Engineer: The target is the addiction module toxin RelE from Spirochaetales, possibly a single domain of it: MRIFKTKRFTKLSDKAGITDTDLITAAEEVNRGEYEADLGGGVFKKRVARVGAGKSGGYRVILFFRQDERLIFSYVFAKSNRGNIDDAELRAFRATAKGDLEYTEDQMNAFVKKGLYKELGA

The starting nanobody, numbered sequentially along its chain: QVQLVESGGALVQPGGSLRLSCAASGFTSTNALLRWYRQAPGKEREWVAGMSIKSGGTSYEDSVKGRFTISRDDARNTVYLQMNSLKPEDTAVYYCNVYGKYDYWGQGTQVTVSS

Folding the sequences together gives this model.
């Protein structure tokens, strides 16, 4: 499975102190069927543990996932800052996920080269 | 051609139990999620439970966790949803789904929880 993060997610995750190792662990759990919610349209919500901290506060990631093929981290928020995403945001995530999960491997490679995505574990 | 057929929907009393079945045919992929969704009148379809075919790992929506169990019989190519401690808010049409390269849906089966 290929794992990516968007440019927006990279900024948010860096600010939150979430490492690539944390993200790879979370992606492997999702691929095993372990996630907090399936939001439809290939959009999933997953809890991510913080580096060196207990599980106080906890982060939520929004990701796009196709079983054993592709996982793209798109957004992250702390539960202390907001309880959940709203319906309009979810519709926008579903529309984006449709594109992101339908791109060819050559297209994804080009996007990584352009800096639009960063591939994890590569 | 993949076909999914749900069965086992019924009228049950609150606190009761019900087992839904989803018979799959034409199904050959080991690289998919098996899912149960439900749709109550006037609401959007919502995720209930999922299982990875490859790993057998499971996930549940918070309101059903501890009450519902997704399982699979590989020999019969059938997915189950065991529903215990049923509540009126569980009333919905329940859909079986296979999510992978393709997205396949069943027709649904009605579950009604009422006195």
């Amino acid at each position: 499975m290929r794992i990516f993060k968007t440019k927006r997610f990279t900024k948010l995750s860096d600010k939150a102190g979430i490492t690539d190792t944390d993200l790879i662990t979370a992606a492997e759990e999702v691929n095993r069927g372990e996630y907090e919610a399936d939001l439809g349209g290939g959009v999933f919500k997953k809890r991510v543990a913080r580096v060196g901290a207990g599980k106080s506060g906890g982060y939520r990631v929004i990701l796009f996932f196709r079983q054993d093929e592709r996982l793209i981290f798109s957004y992250v928020f702390a539960k202390s800052n907001r309880g959940n995403i709203d319906d309009a945001e979810l519709r926008a995530f579903r529309a984006t996920a449709k594109g992101d999960l339908e791109y060819t491997e050559d297209q994804m490679n080009a996007f990584v080269k352009k800096g639009l995505y960063k591939e994890l574990g590569a | 051609q993949v076909q999914l057929v749900e069965s086992g929907g019924a009228l049950v009393q609150p606190g009761g139990s019900l087992r839904l079945s989803c018979a799959a045919s034409g199904f050959t992929s080991t690289n998919a999620l098996l899912r149960w969704y439900r749709q109550a009148p006037g609401k959007e379809r919502e995720w209930v439970a999922g299982m990875s075919i490859k790993s057998g790992g499971t996930s549940y929506e918070d309101s059903v966790k501890g009450r519902f169990t997704i399982s699979r019989d590989d020999a019969r190519n059938t997915v189950y949803l065991q529903m215990n401690s049923l509540k009126p808010e569980d009333t919905a049409v329940y859909y079986c789904n296979v999510y992978g390269k393709y997205d396949y849906w069943g027709q649904g089966t009605q579950v009604t929880v009422s006195s």

Analyst: All structures and binding effects here are computational predictions, with no experimental measurements behind them.

Engineer: How does N31→G + K54→Y + G57→E in the binder change affinity for the target?

Analyst: It probably lowers it sharply. In the starting design, N31 in CDR1 rests against target D68, and K54 in CDR2 forms a salt bridge with it. Glycine removes one side chain and tyrosine the other's charge, while E57 adds bulk beside target R32 and G33. The candidate has no reliable placement, so these causes are only inferred. The start remains the working design.

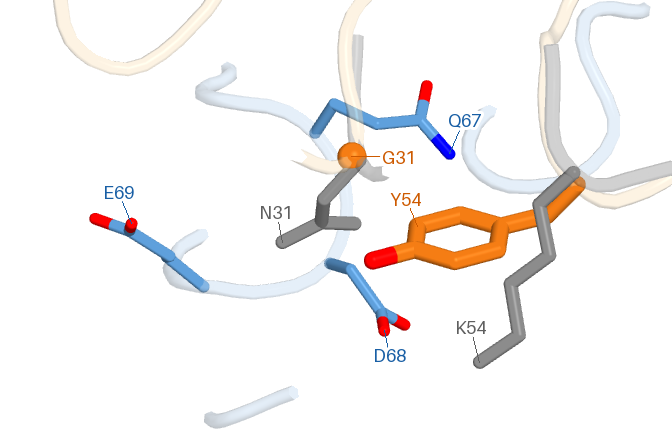
K54→Y and N31→G near target Q67, D68 and E69, overlaid on the earlier pose, with old side chains gray, new ones orange and target residues blue. Here and below, any dashes link polar atoms that lie close in one sampled model; the discussion ignores those that don't recur across predictions.

Engineer: Is A32→G + S55→W + T58→H enhancing, neutral or detrimental for affinity?

Analyst: Enhancing, by prediction. In CDR1, G32 makes a backbone hydrogen bond to target Q67, which alanine only grazed. In CDR2, W55 still lies against target R32, trading serine's bond to that backbone for one to target D68. H58, like threonine, makes only light contact. Binder S52 also bonds to target Q67, and the new bonds may outweigh some packing lost by binder N31 and Y99. This becomes the working design.

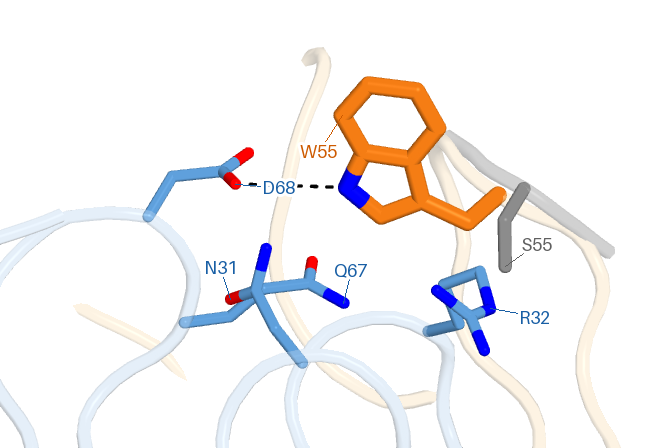
S55→W with target N31, R32, Q67 and D68.

Engineer: Does L33→F + S59→H + Y99→Q improve recognition of the target?

Analyst: No, predicted recognition is far worse, with no dependable binding mode. Binder L33 sat against target Y35 and F44, S59 bonded to the backbone of target G33 and Y35, and Y99 in CDR3 met target F44 and bonded to the F65 backbone. Larger rings at 33 and 59 may crowd this patch, while glutamine gives up aromatic packing.

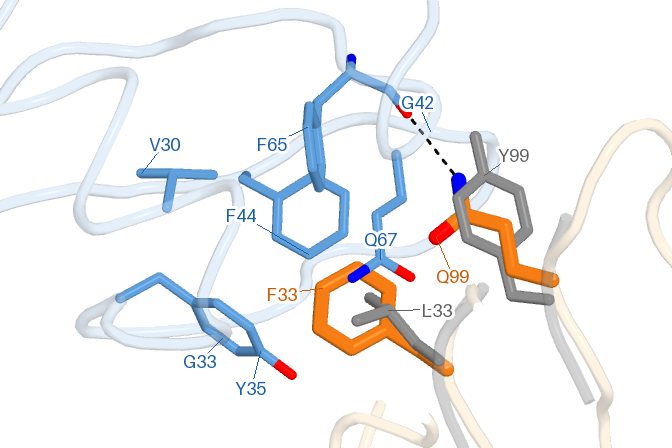
L33→F and Y99→Q with target Y35, F44, F65 and their neighbors.

Engineer: Does S52→P + S59→K retain less affinity than the working design?

Analyst: Yes, it is expected to retain far less, and its placement is uncertain. Proline cannot reproduce binder S52's hydrogen bond to target Q67 and may distort CDR2. Lysine is probably too long to replace S59's close bonds to the target backbone.

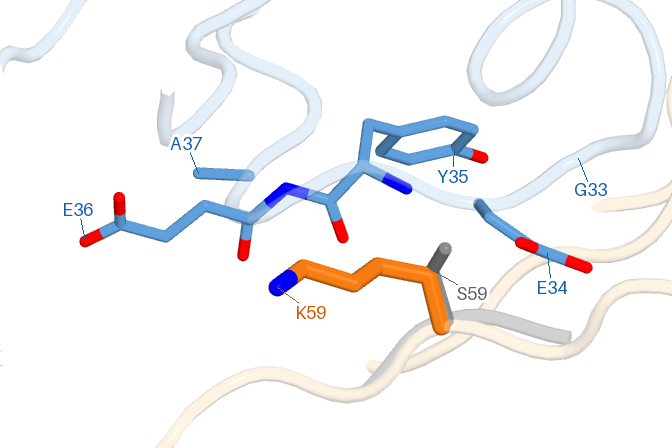
S59→K beside target G33 through A37, overlaid on the earlier pose.

Engineer: What does S52→A + K54→N do to affinity?

Analyst: It probably raises it. A52 stays against target R32 but loses the bond to Q67. N54 exchanges the salt bridge for hydrogen bonds to target Q67 and D68, which suggests a short amide suits this polar loop. Binder W55 loses its bond to target D68, but binder N31 regains contact there, and L33 reaches target F65 and Q67. Both replacements carry forward.

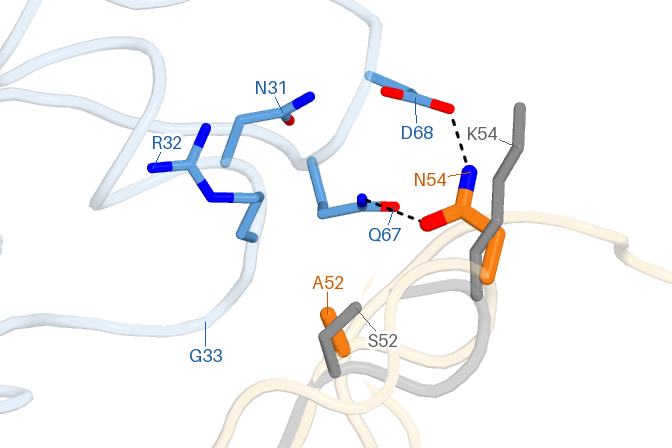
S52→A and K54→N with target N31, R32, G33, Q67 and D68.

Engineer: How would you classify W55→S + G56→K + Y102→N?

Analyst: As enhancing for predicted affinity. Serine keeps tryptophan's contact with target R32, so the big ring seems dispensable. K56 only brushes that arginine, as glycine did, and position 102 in CDR3 has no lasting contact either way. Binder N31 gains a hydrogen bond to target E69, but the local contacts don't reveal which replacement helps. This is now the working design.

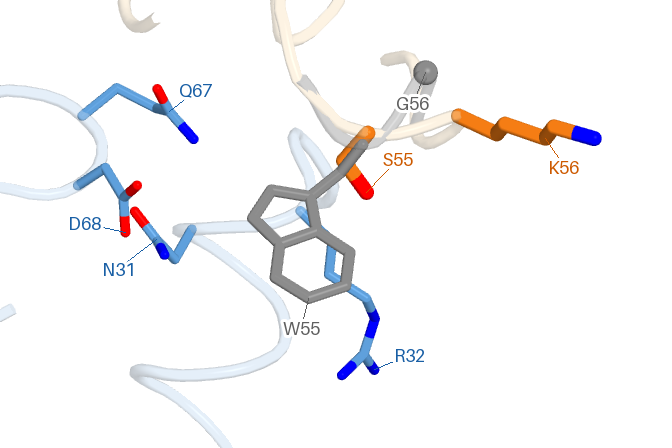
W55→S with target N31, R32, Q67 and D68.

Engineer: Does G57→Q + H58→F give better recognition?

Analyst: No, modelled recognition falls steeply, and no trustworthy complex emerges. In the working design, G57 and H58 pair backbone to backbone with target R32 and G33. A side chain at 57 may obstruct that approach or disfavor a bend that glycine allows, though F58 could contribute too.

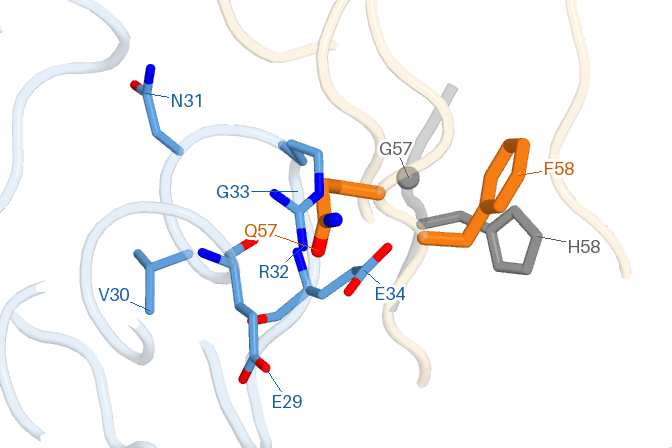
G57→Q and H58→F beside target E29 through E34, overlaid on the earlier pose.

Engineer: Does R35→H + S55→T + S59→K hold less affinity than the working design?

Analyst: Yes, much less is predicted, with the docking unresolved. Binder R35 in CDR1 formed a salt bridge with target D38, which a shorter, mostly neutral histidine is unlikely to keep. T55 adds a branch beside target R32, and K59 again removes the hydroxyl that bonded to the target backbone.

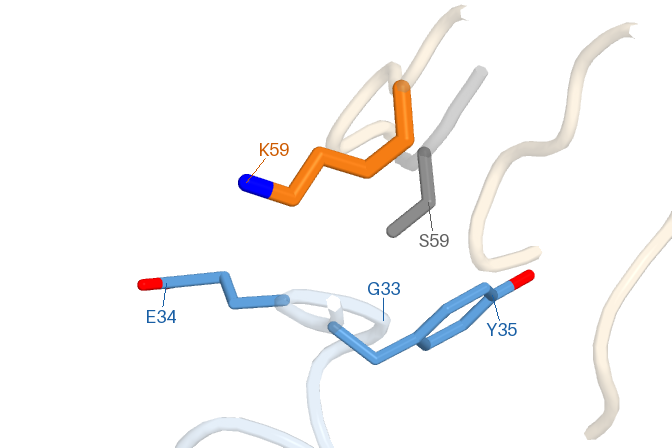
S59→K with target G33, E34 and Y35.

Engineer: How does G32→A + A52→N + N54→K affect affinity?

Analyst: It probably lowers it. A32 loses the backbone bond to target Q67, and K54 finds no steady partner where asparagine held Q67 and D68. N52 shifts from target Q67 to R32 and bonds to the backbone of target N31. The binder's own N31 swaps bonds to target Q67 and E69 for one to D68. The gains apparently fail to offset the looser hold on Q67.

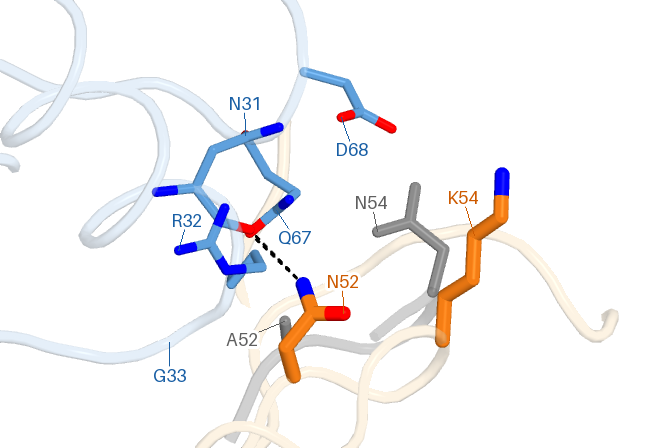
A52→N and N54→K with target N31, R32, G33, Q67 and D68.

Engineer: Is G32→A + K56→G + H58→T enhancing, neutral or detrimental?

Analyst: Detrimental, in the prediction. A32 again loses its bond to target Q67, G56 drifts from target R32, and the backbone pairing of binder 57 and 58 disappears. Binder N31 also releases target Q67 and E69. New bonds from binder S55 to target R32 and from G100 to target R66 seem insufficient to compensate.

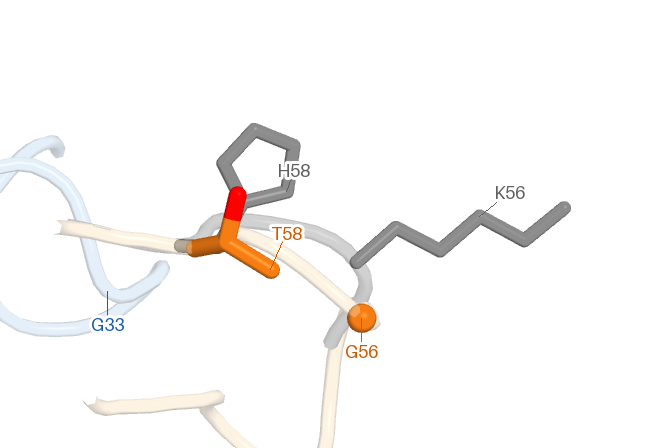
H58→T and K56→G with target G33.

Engineer: Does A52→F + Y99→F + G100→M confer improved recognition?

Analyst: No, computed recognition worsens greatly. F52 spreads across target N31, R32, G33, F65 and Q67, but binder L33 loses target F65 and Q67, so the ring may be wedging the surfaces apart. F99, lacking the hydroxyl, loses the bond to the target F65 backbone and slides toward G41 and G42. M100 finds no stable contact where glycine skimmed target R66.

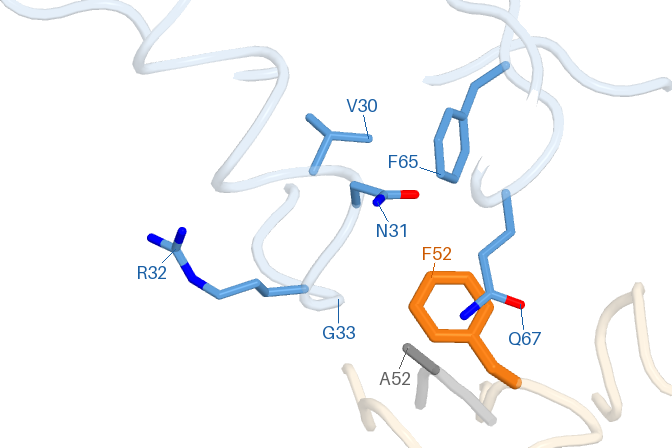
A52→F with target V30 through G33, F65 and Q67.

Engineer: Does G32→A + G50→A + K56→I retain less affinity?

Analyst: Yes, far less is expected, and the binder cannot be placed with confidence. Besides risking G32's bond to target Q67, it adds a methyl at CDR2 position 50, near target Y35, and a branched side chain near target R32. Crowding is plausible, but the slight earlier contacts at 50 and 56 don't explain so large a drop.

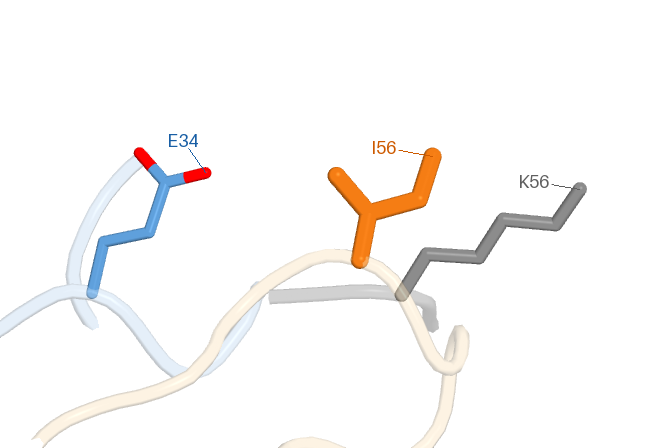
K56→I near target E34, overlaid on the earlier pose.

Engineer: What happens to affinity with L33→H + N54→S + Y99→W?

Analyst: It probably drops sharply, with no credible pose to inspect. Histidine brings polarity where leucine nestled among target Y35, F44, F65 and Q67. Serine may be too short to bridge target Q67 and D68, and tryptophan is bulkier than tyrosine and lacks its hydroxyl.

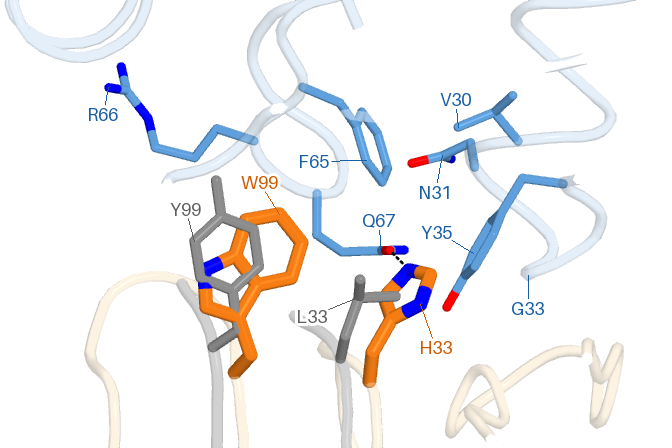
L33→H and Y99→W with target Y35, F65, R66, Q67 and their neighbors.

Engineer: How do you classify R35→H + G50→Y + G57→N?

Analyst: As strongly detrimental to predicted affinity, with the geometry in doubt. The salt bridge to target D38 is presumably lost. Two binder glycines also acquire side chains, one beside target Y35 and one at the backbone pairing with target R32, where room may be scarce.

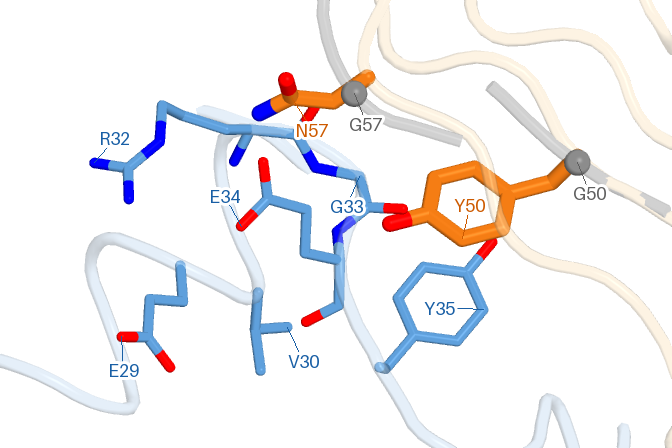
G50→Y and G57→N near target R32, G33, E34 and Y35, overlaid on the earlier pose.

Engineer: Does N31→R + G57→W + G100→Y improve recognition?

Analyst: No, it is predicted to be much poorer, without a settled binding mode. Arginine might complement target D68 and E69 in charge, but it replaces a compact asparagine that contacted both and bonded to the Q67 backbone. W57 and Y100 put large rings where glycines approached target R32 and R66.

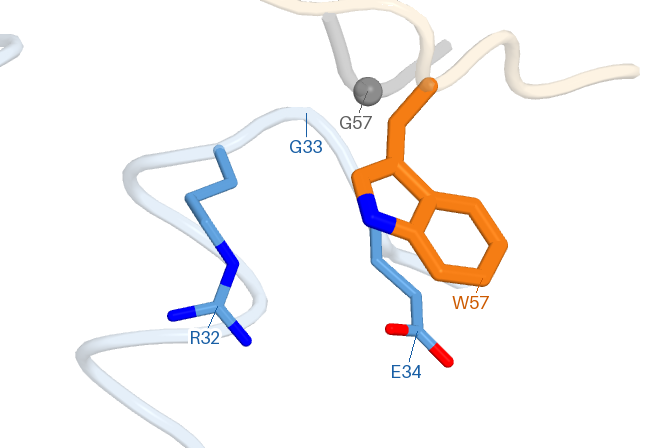
G57→W with target R32, G33 and E34.

Engineer: Does N54→K + S55→G keep less affinity than the working design?

Analyst: Yes, far less by prediction. K54 bonds to target Q67 only through its backbone, without restoring the salt bridge to D68, and G55 loses target R32. Binder N31 loses its bonds to target Q67 and E69, and L33 leaves Q67. Although binder G100 gains a bond to target R66, the loosening appears to spread from CDR2 into CDR1.

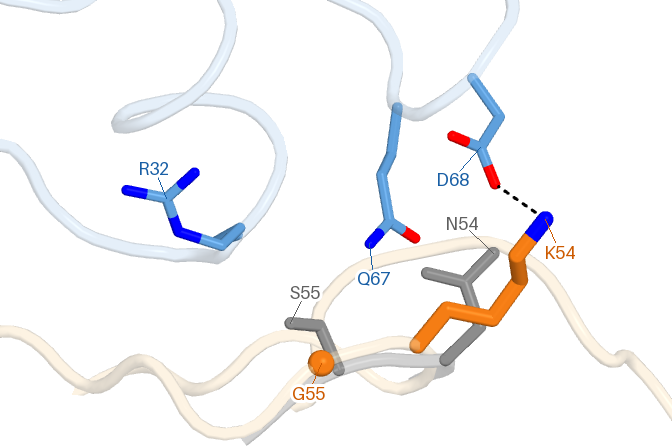
N54→K and S55→G with target R32, Q67 and D68.

Engineer: How does A52→S + G57→R change affinity?

Analyst: It probably lowers it greatly, leaving no convincing pose. Serine, replacing the alanine against target Q67, was compatible with earlier working designs. Suspicion therefore falls on R57, which puts a long, positive side chain at the backbone pairing with target R32.

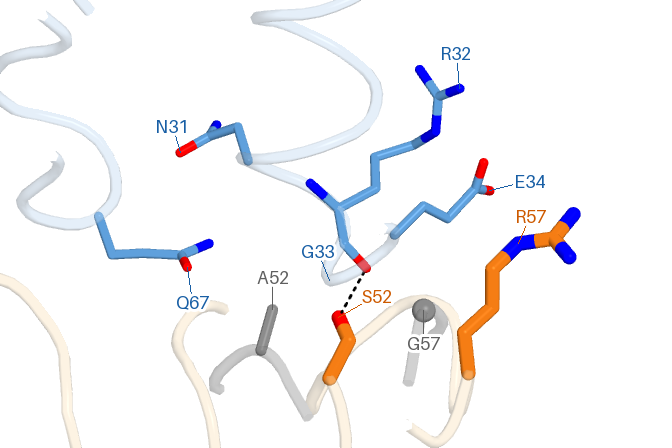
A52→S and G57→R with target N31 through E34 and Q67.

Engineer: Which design is best overall, and what does this target want?

Analyst: The best carries A32→G + S52→A + K54→N + G56→K + T58→H + Y102→N. It has a confidently modelled interface and is predicted to bind far better than the start: QVQLVESGGALVQPGGSLRLSCAASGFTSTNGLLRWYRQAPGKEREWVAGMAINSKGHSYEDSVKGRFTISRDDARNTVYLQMNSLKPEDTAVYYCNVYGKNDYWGQGTQVTVSS

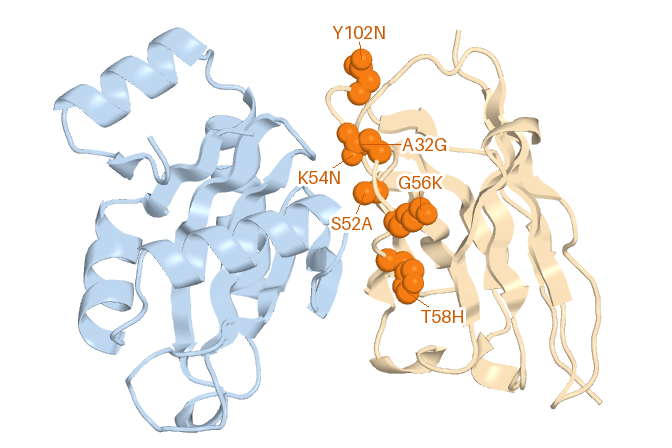
The final complex, with the target pale blue, the binder pale orange and side chains that differ from the start as orange spheres.

Analyst: The predictions favor compact binder residues against the target's Q67 to E69 stretch: hydrogen-bonding asparagines at 31 and 54, glycine at 32 and alanine at 52. Along target R32 to Y35, they favor serine at 55, backbone pairing through G57 and H58, and a small hydroxyl at 59. Binder L33 and Y99 cover the hydrophobic patch around target F44 and F65, with tyrosine also bonding to the backbone. Binder R35 supplies the positive charge for target D38, and framework W47 lies against target Y35, A37 and D38. Framework K65 sits near the like-charged target R47, an untested possible liability.

The predictions argue against any side chain at binder 57, bulk at 50, 52 or 59, and losing the chemistry of L33, R35 or Y99. Since the replacements all come in groups, these preferences remain inferences about each position.